Biochemist: The target is a DUF3240 domain-containing protein from Pseudomonadota, possibly just one domain of it: MADFCLTLICPPTVEEKLLDVLLANAGSEVFTSTPTHSHGSGQQRLSATEQVMGRSRAMQVSVLLTTEELEQLRALLQRDFAGTGVRYWATPLALDGEFA

The starting antibody Fv has these heavy (HC) and light (LC) chains, each numbered sequentially: VH: DVQLQESGPSLVKPSQTLSLTCSVTGDSSTIDIWSWIRKFPGNRLEYMGFVMDNGFSYYNPSLKSRISITRDTSKNQYYLDLNSVTTEDTATYYCANDTLDYWGQGTLVTVSA VL: DIVLTQSPATLSVTPGNSVSLSCRASQSVSDFLHWYQQKSHESPRLLIKYADQLESGIPSRFSGSGSGTDFTLSINSVETEDFGMYFCQQDLKLPLTFGGGTKLEIK

Predicted complex (target, then binder):
């Protein structure tokens, strides 16, 4: 029933708040989170260690959403996460399902 | 900065459609979500819904069958239509930005025969 | 819907005294709880965002605390300009919801 996979990359400092919003509003029962690192420009605040290494710690979160859920969630995230360095994209799905 | 102003009739008869306009002036270039909120007699606030500049709208489920929120971004105007009103829809209606820190002055709409 | 219950409904205070206003959520809202002031014939004014972050231009006698389900707005040394309605508001989950308000009035 989902139309998109929404993927977000967030700094560790906002991870808990981001997950709280996703859990409260996502229509799917499951989403995934994966520790990762971000590289390149666009990172908001780098520690001295991160500046030396050219990367920063991040969390990648993926959630399957209908079009309506995606737009509702984007509106909430725009309100509360502007300026936080959270980056996102949505990938259209050809198919989704569950082997129950 | 940004200023919002509600306009429309102050009196509407039951069963008619309440139609309000939010006019936005000033620098709104960073704002793309516009909300409607109403305050009932007795000071209860109700979030009614929003419209985004891309045309997506969200409506409070309590109003879903009766409400429409639309926009004309070329005029910087945002519209509320509430169908089939009753006296329980008597309230002061506000428009606001996405973060609810810019509010219009509010317009009282009375629904009575 | 997430219900926000404010208490007391009315609070009478002599200017110069300090007060605390309560907001309780029916389920956790994390720190997505904001406080508004509304004076007679005015629009709501944002005071505190994210439970404890004072909005720019708001006097430092206002402060907020709490997380999860129990939140407090404190006004240290109330001034005559502070009388009016105070609302809490959550934006963790759609629809956004407001508390029933606390009226702060002169004793």
């Amino acid at each position: 029933m989902a139309d998109f996979c929404l993927t977000l990359i967030c700094p560790p400092t906002v991870e808990e708040k981001l997950l709280d919003v996703l859990l409260a509003n996502a229509g799917s029962e499951v989403f995934t989170s994966t520790p990762t690192h971000s590289h390149g420009s666009g990172q908001q605040r780098l520690s001295a260690t991160e500046q030396v290494m050219g990367r920063s710690r991040a969390m990648q979160v993926s959630v399957l959403l209908t079009t309506e859920e995606l737009e509702q969630l984007r509106a909430l995230l725009q309100r509360d996460f502007a300026g936080t360095g959270v980056r996102y994209w949505a990938t259209p799905l050809a198919l989704d399902g569950e082997f129950a | 900065d940004v200023q919002l102003q509600e306009s429309g009739p102050s009196l509407v008869k039951p069963s008619q459609t309440l139609s309000l306009t939010c006019s936005v002036t000033g620098d709104s270039s960073t704002i793309d979500i516009w909300s409607w909120i109403r305050k009932f007699p007795g000071n209860r606030l109700e979030y009614m819904g929003f419209v985004m500049d891309n045309g997506f709208s969200y409506y409070n489920p309590s109003l879903k069958s009766r409400i429409s929120i639309t926009r004309d971004t070329s005029k910087n105007q945002y519209y509320l239509d509430l169908n089939s009103v009753t006296t329980e829809d008597t309230a002061t209606y506000y428009c606001a930005n996405d973060t609810l820190d810019y509010w219009g002055q509010g317009t009282l709409v009375t629904v009575s025969a | 819907d997430i219900v926000l219950t404010q208490s007391p409904a009315t609070l009478s205070v002599t200017p110069g005294n300090s007060v605390s206003l309560s907001c309780r959520a029916s389920q956790s809202v994390s720190d997505f709880l904001h406080w508004y002031q509304q004076k007679s014939h005015e629009s709501p004014r944002l005071l505190i965002k994210y439970a404890d972050q004072l909005e720019s231009g708001i006097p430092s006698r206002f402060s907020g605390s709490g997380s999860g389900t129990d939140f407090t707005l404190s006004i240290n040394s109330v001034e005559t300009e502070d009388f009016g309605m105070y609302f809490c508001q959550q934006d963790l989950k759609l629809p956004l919801t407001f508390g029933g308000g606390t009226k702060l009035e002169i004793k």

Structural biologist: All the structures and binding effects here are computed rather than measured.

Biochemist: The first step combines HC F50Y and LC F32Y. HC Phe50 rests on target Ala75, and LC Phe32 on target Lys17, Val21, Asp80 and Phe81. Is predicted binding increased, decreased or unchanged?

Structural biologist: Greatly decreased, with no reliable pose. An added hydroxyl may be hard to accommodate against nonpolar surface, but either change could be responsible.

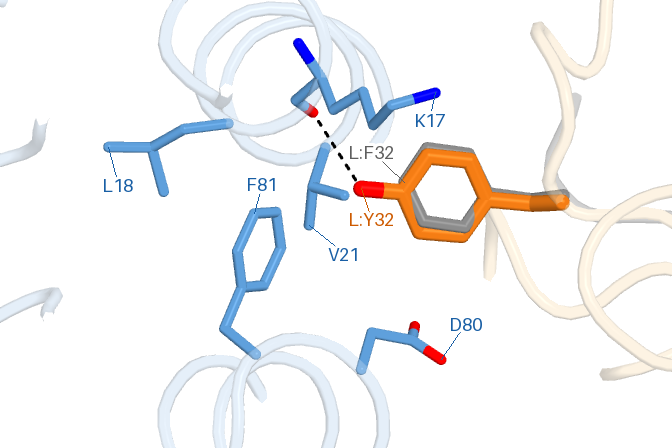
LC F32Y beside target Lys17, Leu18, Val21, Asp80 and Phe81, with the old side chain gray, the new one orange and target residues blue. Only one of the repeated predictions is pictured each time, with dashes for its possible hydrogen bonds; some don't hold up in repeat predictions, and the text doesn't count them.

Biochemist: LC Leu92, in CDR-L3, touches target Asp20, Val21 and Ala24, and its backbone hydrogen-bonds to Asn25. Does L92I affect modelled binding?

Structural biologist: It seems to: binding improves, and this becomes the parent sequence. Isoleucine keeps the same contacts, so they don't explain the gain. Its branching near the backbone may fit this helical surface better.

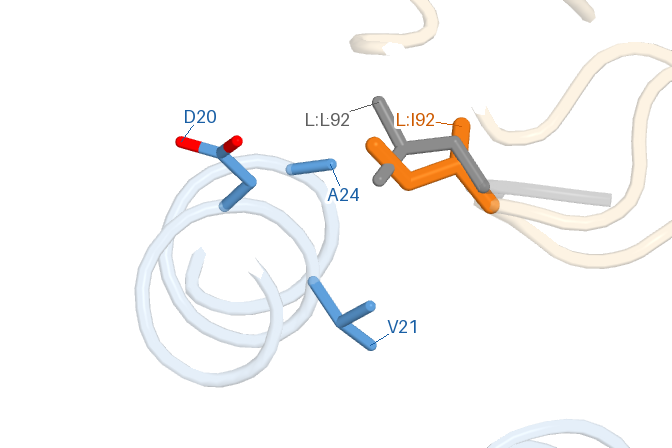
LC L92I with target Asp20, Val21 and Ala24.

Biochemist: HC Met52, in CDR-H2, grazes target Glu71, Arg74 and Ala75. With M52Q, would you predict a stronger or weaker binder?

Structural biologist: Weaker, so methionine stays. Glutamine only brushes Ala75. An amide may suit that methyl group less well, though such faint contacts make a thin explanation.

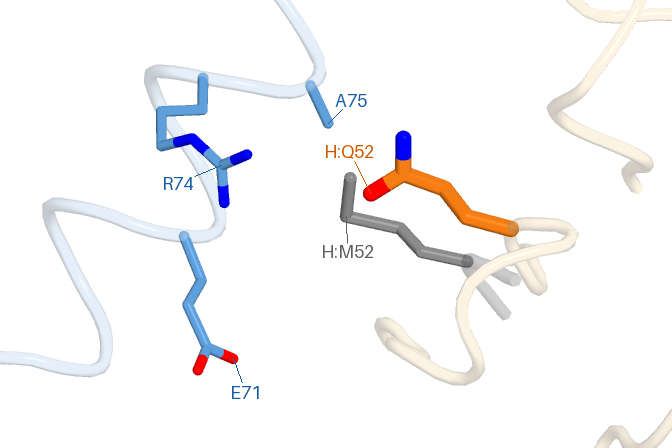
HC M52Q with target Glu71, Arg74 and Ala75.

Biochemist: HC Tyr58 lies against target Gln72. Is predicted binding preserved with Y58H?

Structural biologist: Yes, essentially preserved. Histidine also lies against Gln72, suggesting that a smaller ring serves, although LC Asp91 loses its packing on target Arg79. Without a gain, the parent sequence stays.

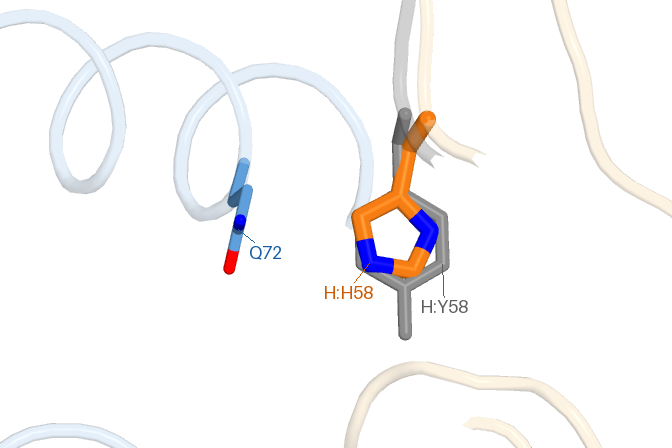
HC Y58H with target Gln72.

Biochemist: Next come LC F32H and LC I92F together. Phe32 covers target Lys17, Val21, Asp80 and Phe81, while Ile92 meets Asp20, Val21, Ala24 and Asn25. Would this variant be predicted to bind more weakly than the parent sequence, or more strongly?

Structural biologist: Far more weakly, most likely, and no dependable pose emerges. Both positions border Val21, where histidine adds polarity and phenylalanine adds bulk. Either could be the problem, and neither is kept.

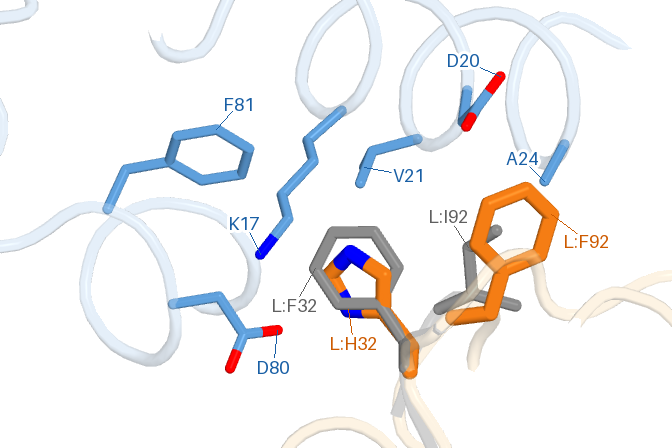
LC F32H and I92F, overlaid on the parent pose, with target Lys17, Asp20, Val21, Ala24, Asp80 and Phe81.

Biochemist: LC Asp91 touches target Arg79 and sits near target Asp80. Might D91S be expected to bind more poorly?

Structural biologist: No, it should bind better, and it joins the parent sequence. Serine hydrogen-bonds to Asp80. A small, neutral donor probably relieves the repulsion between carboxylates, which seems to outweigh any attraction the aspartate has for Arg79.

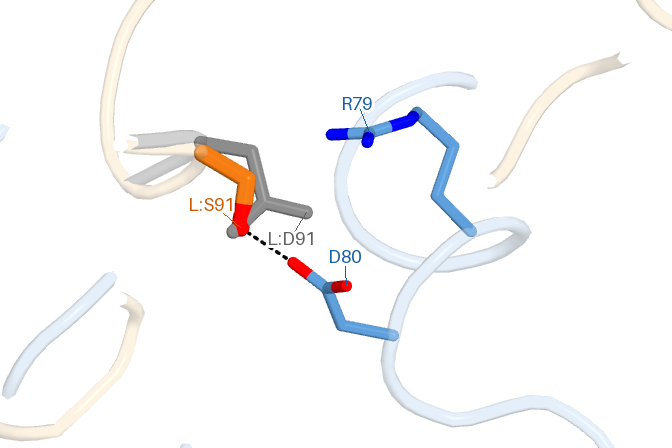
LC D91S with target Arg79 and Asp80.

Biochemist: HC Asp98, in CDR-H3, makes a backbone hydrogen bond to target Arg79. How would you classify the predicted effect of D98S?

Structural biologist: Binding is about unchanged, so Asp98 stays. Serine keeps that bond, and HC Thr99 gains a backbone bond to Arg79 too. A main-chain contact presumably has little need of the acidic side chain.

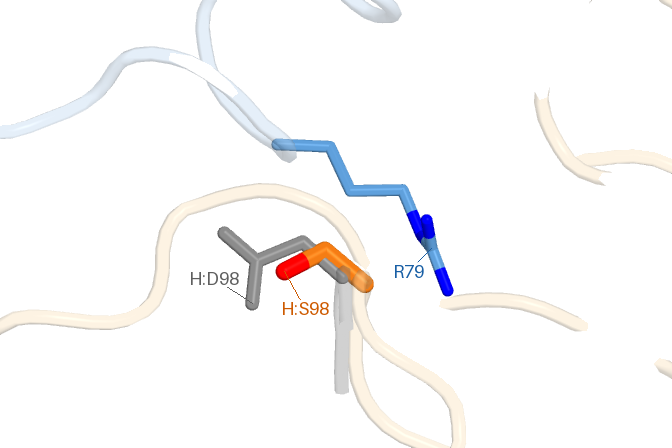
HC D98S with target Arg79.

Biochemist: Tell me whether LC F32W affects modelled binding. It replaces the ring lying on target Lys17, Val21, Asp80 and Phe81.

Structural biologist: It seems to: binding weakens sharply, and the change is dropped. Tryptophan touches the same residues, and packing appears between HC Asp98 and target Arg79, and between LC Ile92 and target Asp20. But Asp80 loses its packing with LC Tyr50 and its hydrogen bond with LC Ser91. The larger ring probably crowds those neighbors.

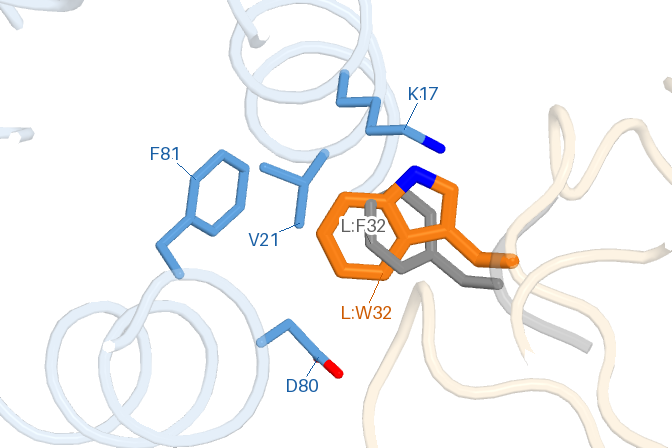
LC F32W with target Lys17, Val21, Asp80 and Phe81.

Biochemist: HC M52Q comes up again, now alongside LC Ser91. Methionine still just skims target Glu71, Arg74 and Ala75. Is the predicted binder stronger or weaker?

Structural biologist: Neither; it is comparable to the parent sequence, which stays. Glutamine again brushes only Ala75, while HC Ile33 loses packing on target Gln78 and HC Thr99 on target Arg79. The contacts don't explain why the earlier penalty disappears, but glutamine helps in neither background.

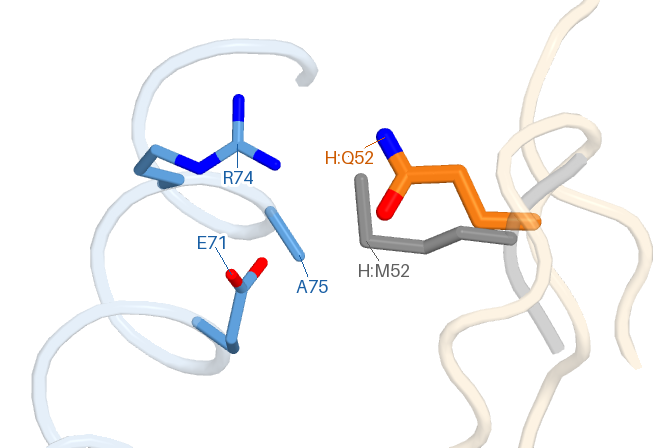
HC M52Q in the LC Ser91 background, with target Glu71, Arg74 and Ala75.

Biochemist: LC Ser91 hydrogen-bonds to target Asp80. Does the model preserve binding with S91E?

Structural biologist: No, it's greatly reduced, so serine stays. The hydrogen bond goes, and HC Thr99 no longer packs against target Arg79. Glutamate puts a negative charge back beside Asp80 on a longer side chain, so repulsion and crowding probably both contribute.

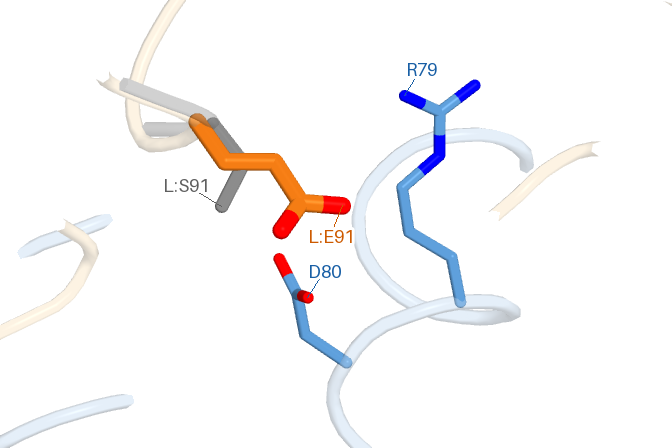
LC S91E with target Arg79 and Asp80.

Biochemist: Would LC F32E, replacing the ring against target Lys17, Val21, Asp80 and Phe81, give weaker or stronger predicted binding?

Structural biologist: Much weaker, most likely, and it is discarded. The model finds no convincing pose. Glutamate could in principle pair with Lys17, but it would presumably strip the nonpolar cover from Val21 and Phe81 and repel Asp80.

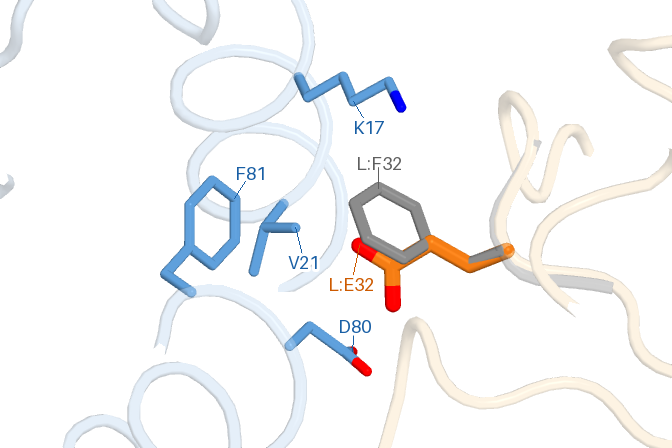
LC F32E, overlaid on the parent pose, with target Lys17, Val21, Asp80 and Phe81.

Biochemist: Next door in CDR-L1, LC Asp31 forms a salt bridge with target Lys17. Might D31E be expected to bind more poorly?

Structural biologist: No, binding should be similar. Glutamate keeps the salt bridge and also packs against Lys17. The flexible lysine can probably reach either acid. Aspartate is retained.

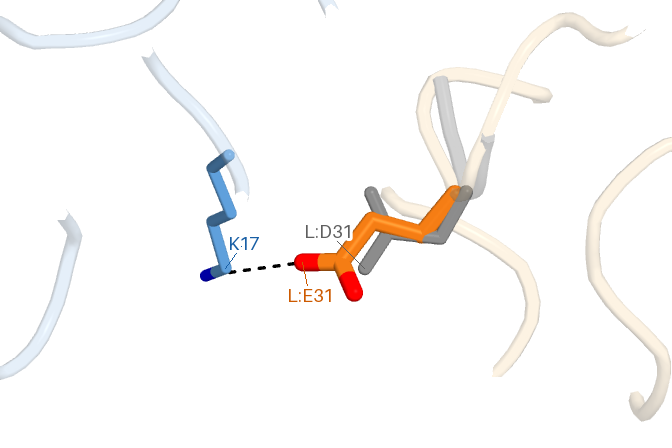
LC D31E with target Lys17.

Biochemist: HC Thr99 leans on target Arg79. Does T99G leave predicted binding increased, decreased or unchanged?

Structural biologist: Essentially unchanged, and it isn't adopted. Glycine gives up the packing but makes a backbone hydrogen bond to Arg79, which may compensate.

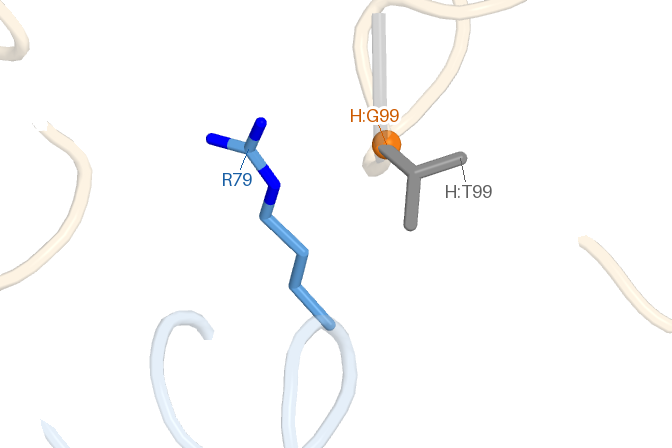
HC T99G with target Arg79.

Biochemist: HC Asn54, in CDR-H2, makes only glancing contact with target Glu71 and Arg74. Does N54T affect binding in the model?

Structural biologist: It doesn't appear to, so asparagine stays. Threonine has no persistent contact with the target. A small neutral residue at this edge probably contributes little either way.

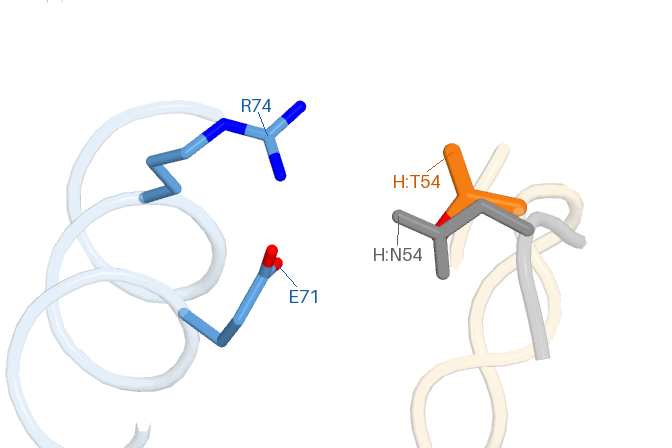
HC N54T with target Glu71 and Arg74.

Biochemist: Now take HC I33Y with LC Y50F. HC Ile33, in CDR-H1, touches target Ala75 and Gln78. LC Tyr50, in CDR-L2, packs against target Asp80 and hydrogen-bonds to it. Would you call the predicted result stronger or weaker?

Structural biologist: Stronger, and both changes enter the parent sequence. HC Tyr33 rests on Ala75 and hydrogen-bonds to its backbone, while LC Phe50 keeps the packing on Asp80 without the hydrogen bond. HC Asp32 now meets Gln78 and HC Met52 settles on Ala75, though HC Asp98 loses its backbone bond to target Arg79. A closer fit around Ala75 is a plausible reason, but neither change is tested alone, so the credit belongs to the pair.

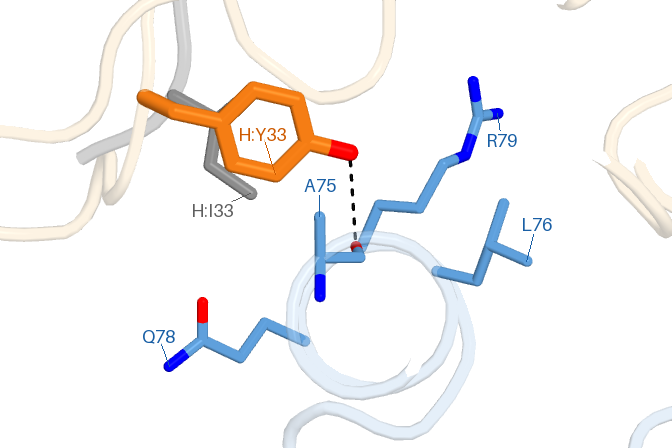
HC I33Y with target Ala75, Leu76, Gln78 and Arg79.

Biochemist: LC Ser91 now touches target Arg79 as well as hydrogen-bonding to Asp80. Is predicted binding preserved with S91N?

Structural biologist: No, it falls steeply, and serine stays. Asparagine keeps both interactions, and HC Thr99 gains a backbone bond to Arg79, so the contacts don't account for the loss. Since aspartate and glutamate also trail serine, I suspect space is tight here and being neutral is not enough.

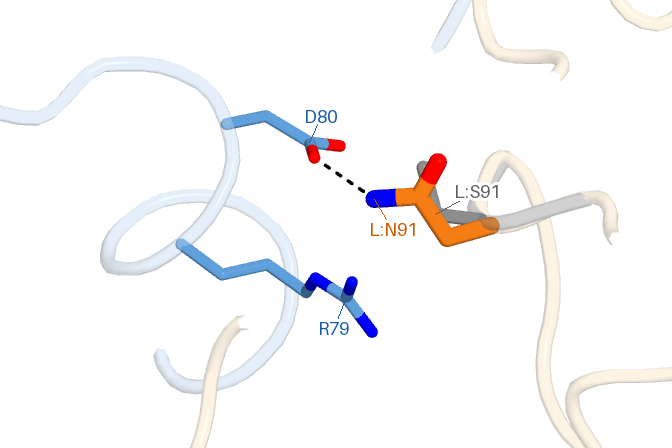
LC S91N with target Arg79 and Asp80.

Biochemist: Back at HC Asn54, on the fringe of target Glu71 and Arg74, would N54R be predicted to bind more weakly or more strongly?

Structural biologist: More weakly, most likely, so it is left out. The new arginine lies near Arg74 and forms no salt bridge with Glu71. HC Thr99 picks up a backbone bond to target Arg79, but repulsion probably dominates, which fits neutral threonine being tolerated here.

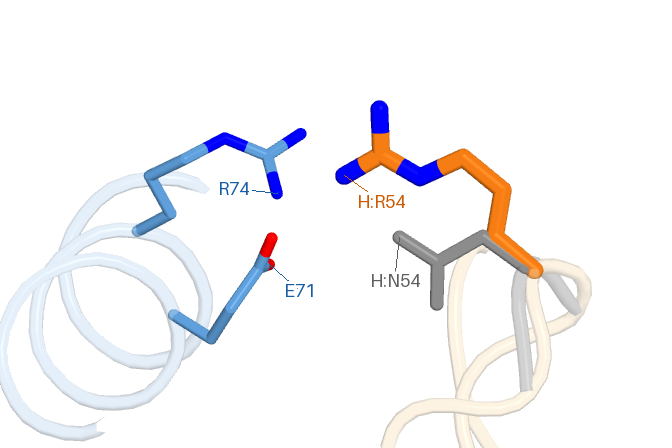
HC N54R with target Glu71 and Arg74.

Biochemist: LC Phe32 still spans target Lys17, Val21, Asp80 and Phe81. Might F32L be expected to bind more poorly?

Structural biologist: No, binding should be similar, and phenylalanine is retained. Leucine keeps Lys17 and Asp80 but no longer reaches Val21 or Phe81. Set against tryptophan and glutamate, this suggests that being nonpolar and modest in size matters more than being aromatic or making every contact.

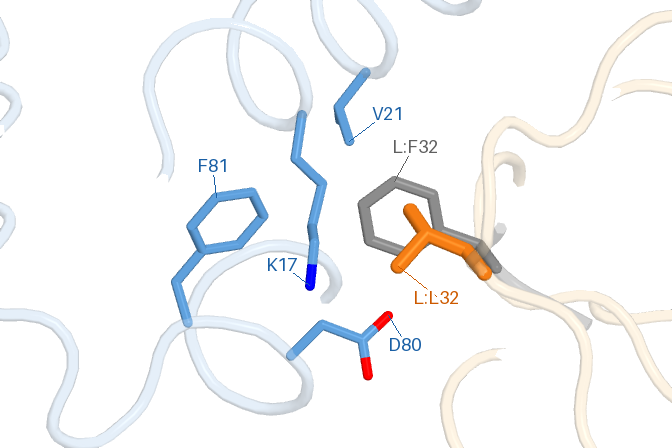
LC F32L with target Lys17, Val21, Asp80 and Phe81.

Biochemist: Which design comes out best overall?

Structural biologist: The one carrying HC I33Y with LC Y50F, D91S and L92I. It has a confidently modelled interface and is predicted to bind far better than the start. Its sequence is: VH: DVQLQESGPSLVKPSQTLSLTCSVTGDSSTIDYWSWIRKFPGNRLEYMGFVMDNGFSYYNPSLKSRISITRDTSKNQYYLDLNSVTTEDTATYYCANDTLDYWGQGTLVTVSA VL: DIVLTQSPATLSVTPGNSVSLSCRASQSVSDFLHWYQQKSHESPRLLIKFADQLESGIPSRFSGSGSGTDFTLSINSVETEDFGMYFCQQSIKLPLTFGGGTKLEIK

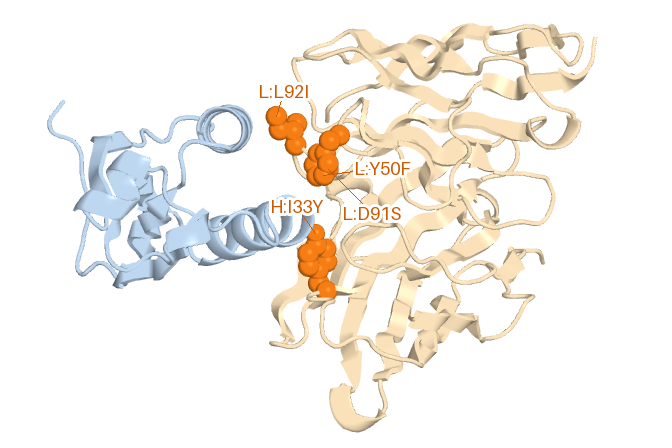
The whole final complex, with the target pale blue, the binder pale orange and side chains that differ from the start as orange spheres.

Biochemist: So what does this target want from a binder?

Structural biologist: The predictions favor a close fit to a mostly helical surface, with the most sensitive positions around target Asp80. LC position 91 does best with a small, neutral hydrogen-bond donor, serine. LC position 32 wants a nonpolar side chain such as phenylalanine or leucine, and LC position 92 prefers isoleucine to leuc
ine against target Val21 and Ala24. Either acid at LC position 31 can pair with target Lys17. LC Ser30 on target Asp20 and LC Leu94 on Gln72 and Leu76 also contribute contacts, though neither is varied.

On the heavy chain, the favored design gathers Tyr33, Phe50 and Met52 around target Ala75, with Tyr33 supported only in combination with LC Phe50. HC Phe56 covers target Glu68, Glu71 and Gln72, and HC position 58 accepts tyrosine or histidine. HC positions 98 and 99, beside target Arg79, tolerate smaller residues.

The predictions argue against acids or asparagine at LC position 91, tryptophan or glutamate at LC position 32, and arginine at HC position 54 near target Arg74. Tyrosine and histidine at LC position 32 are suspect too, but appear only in paired changes.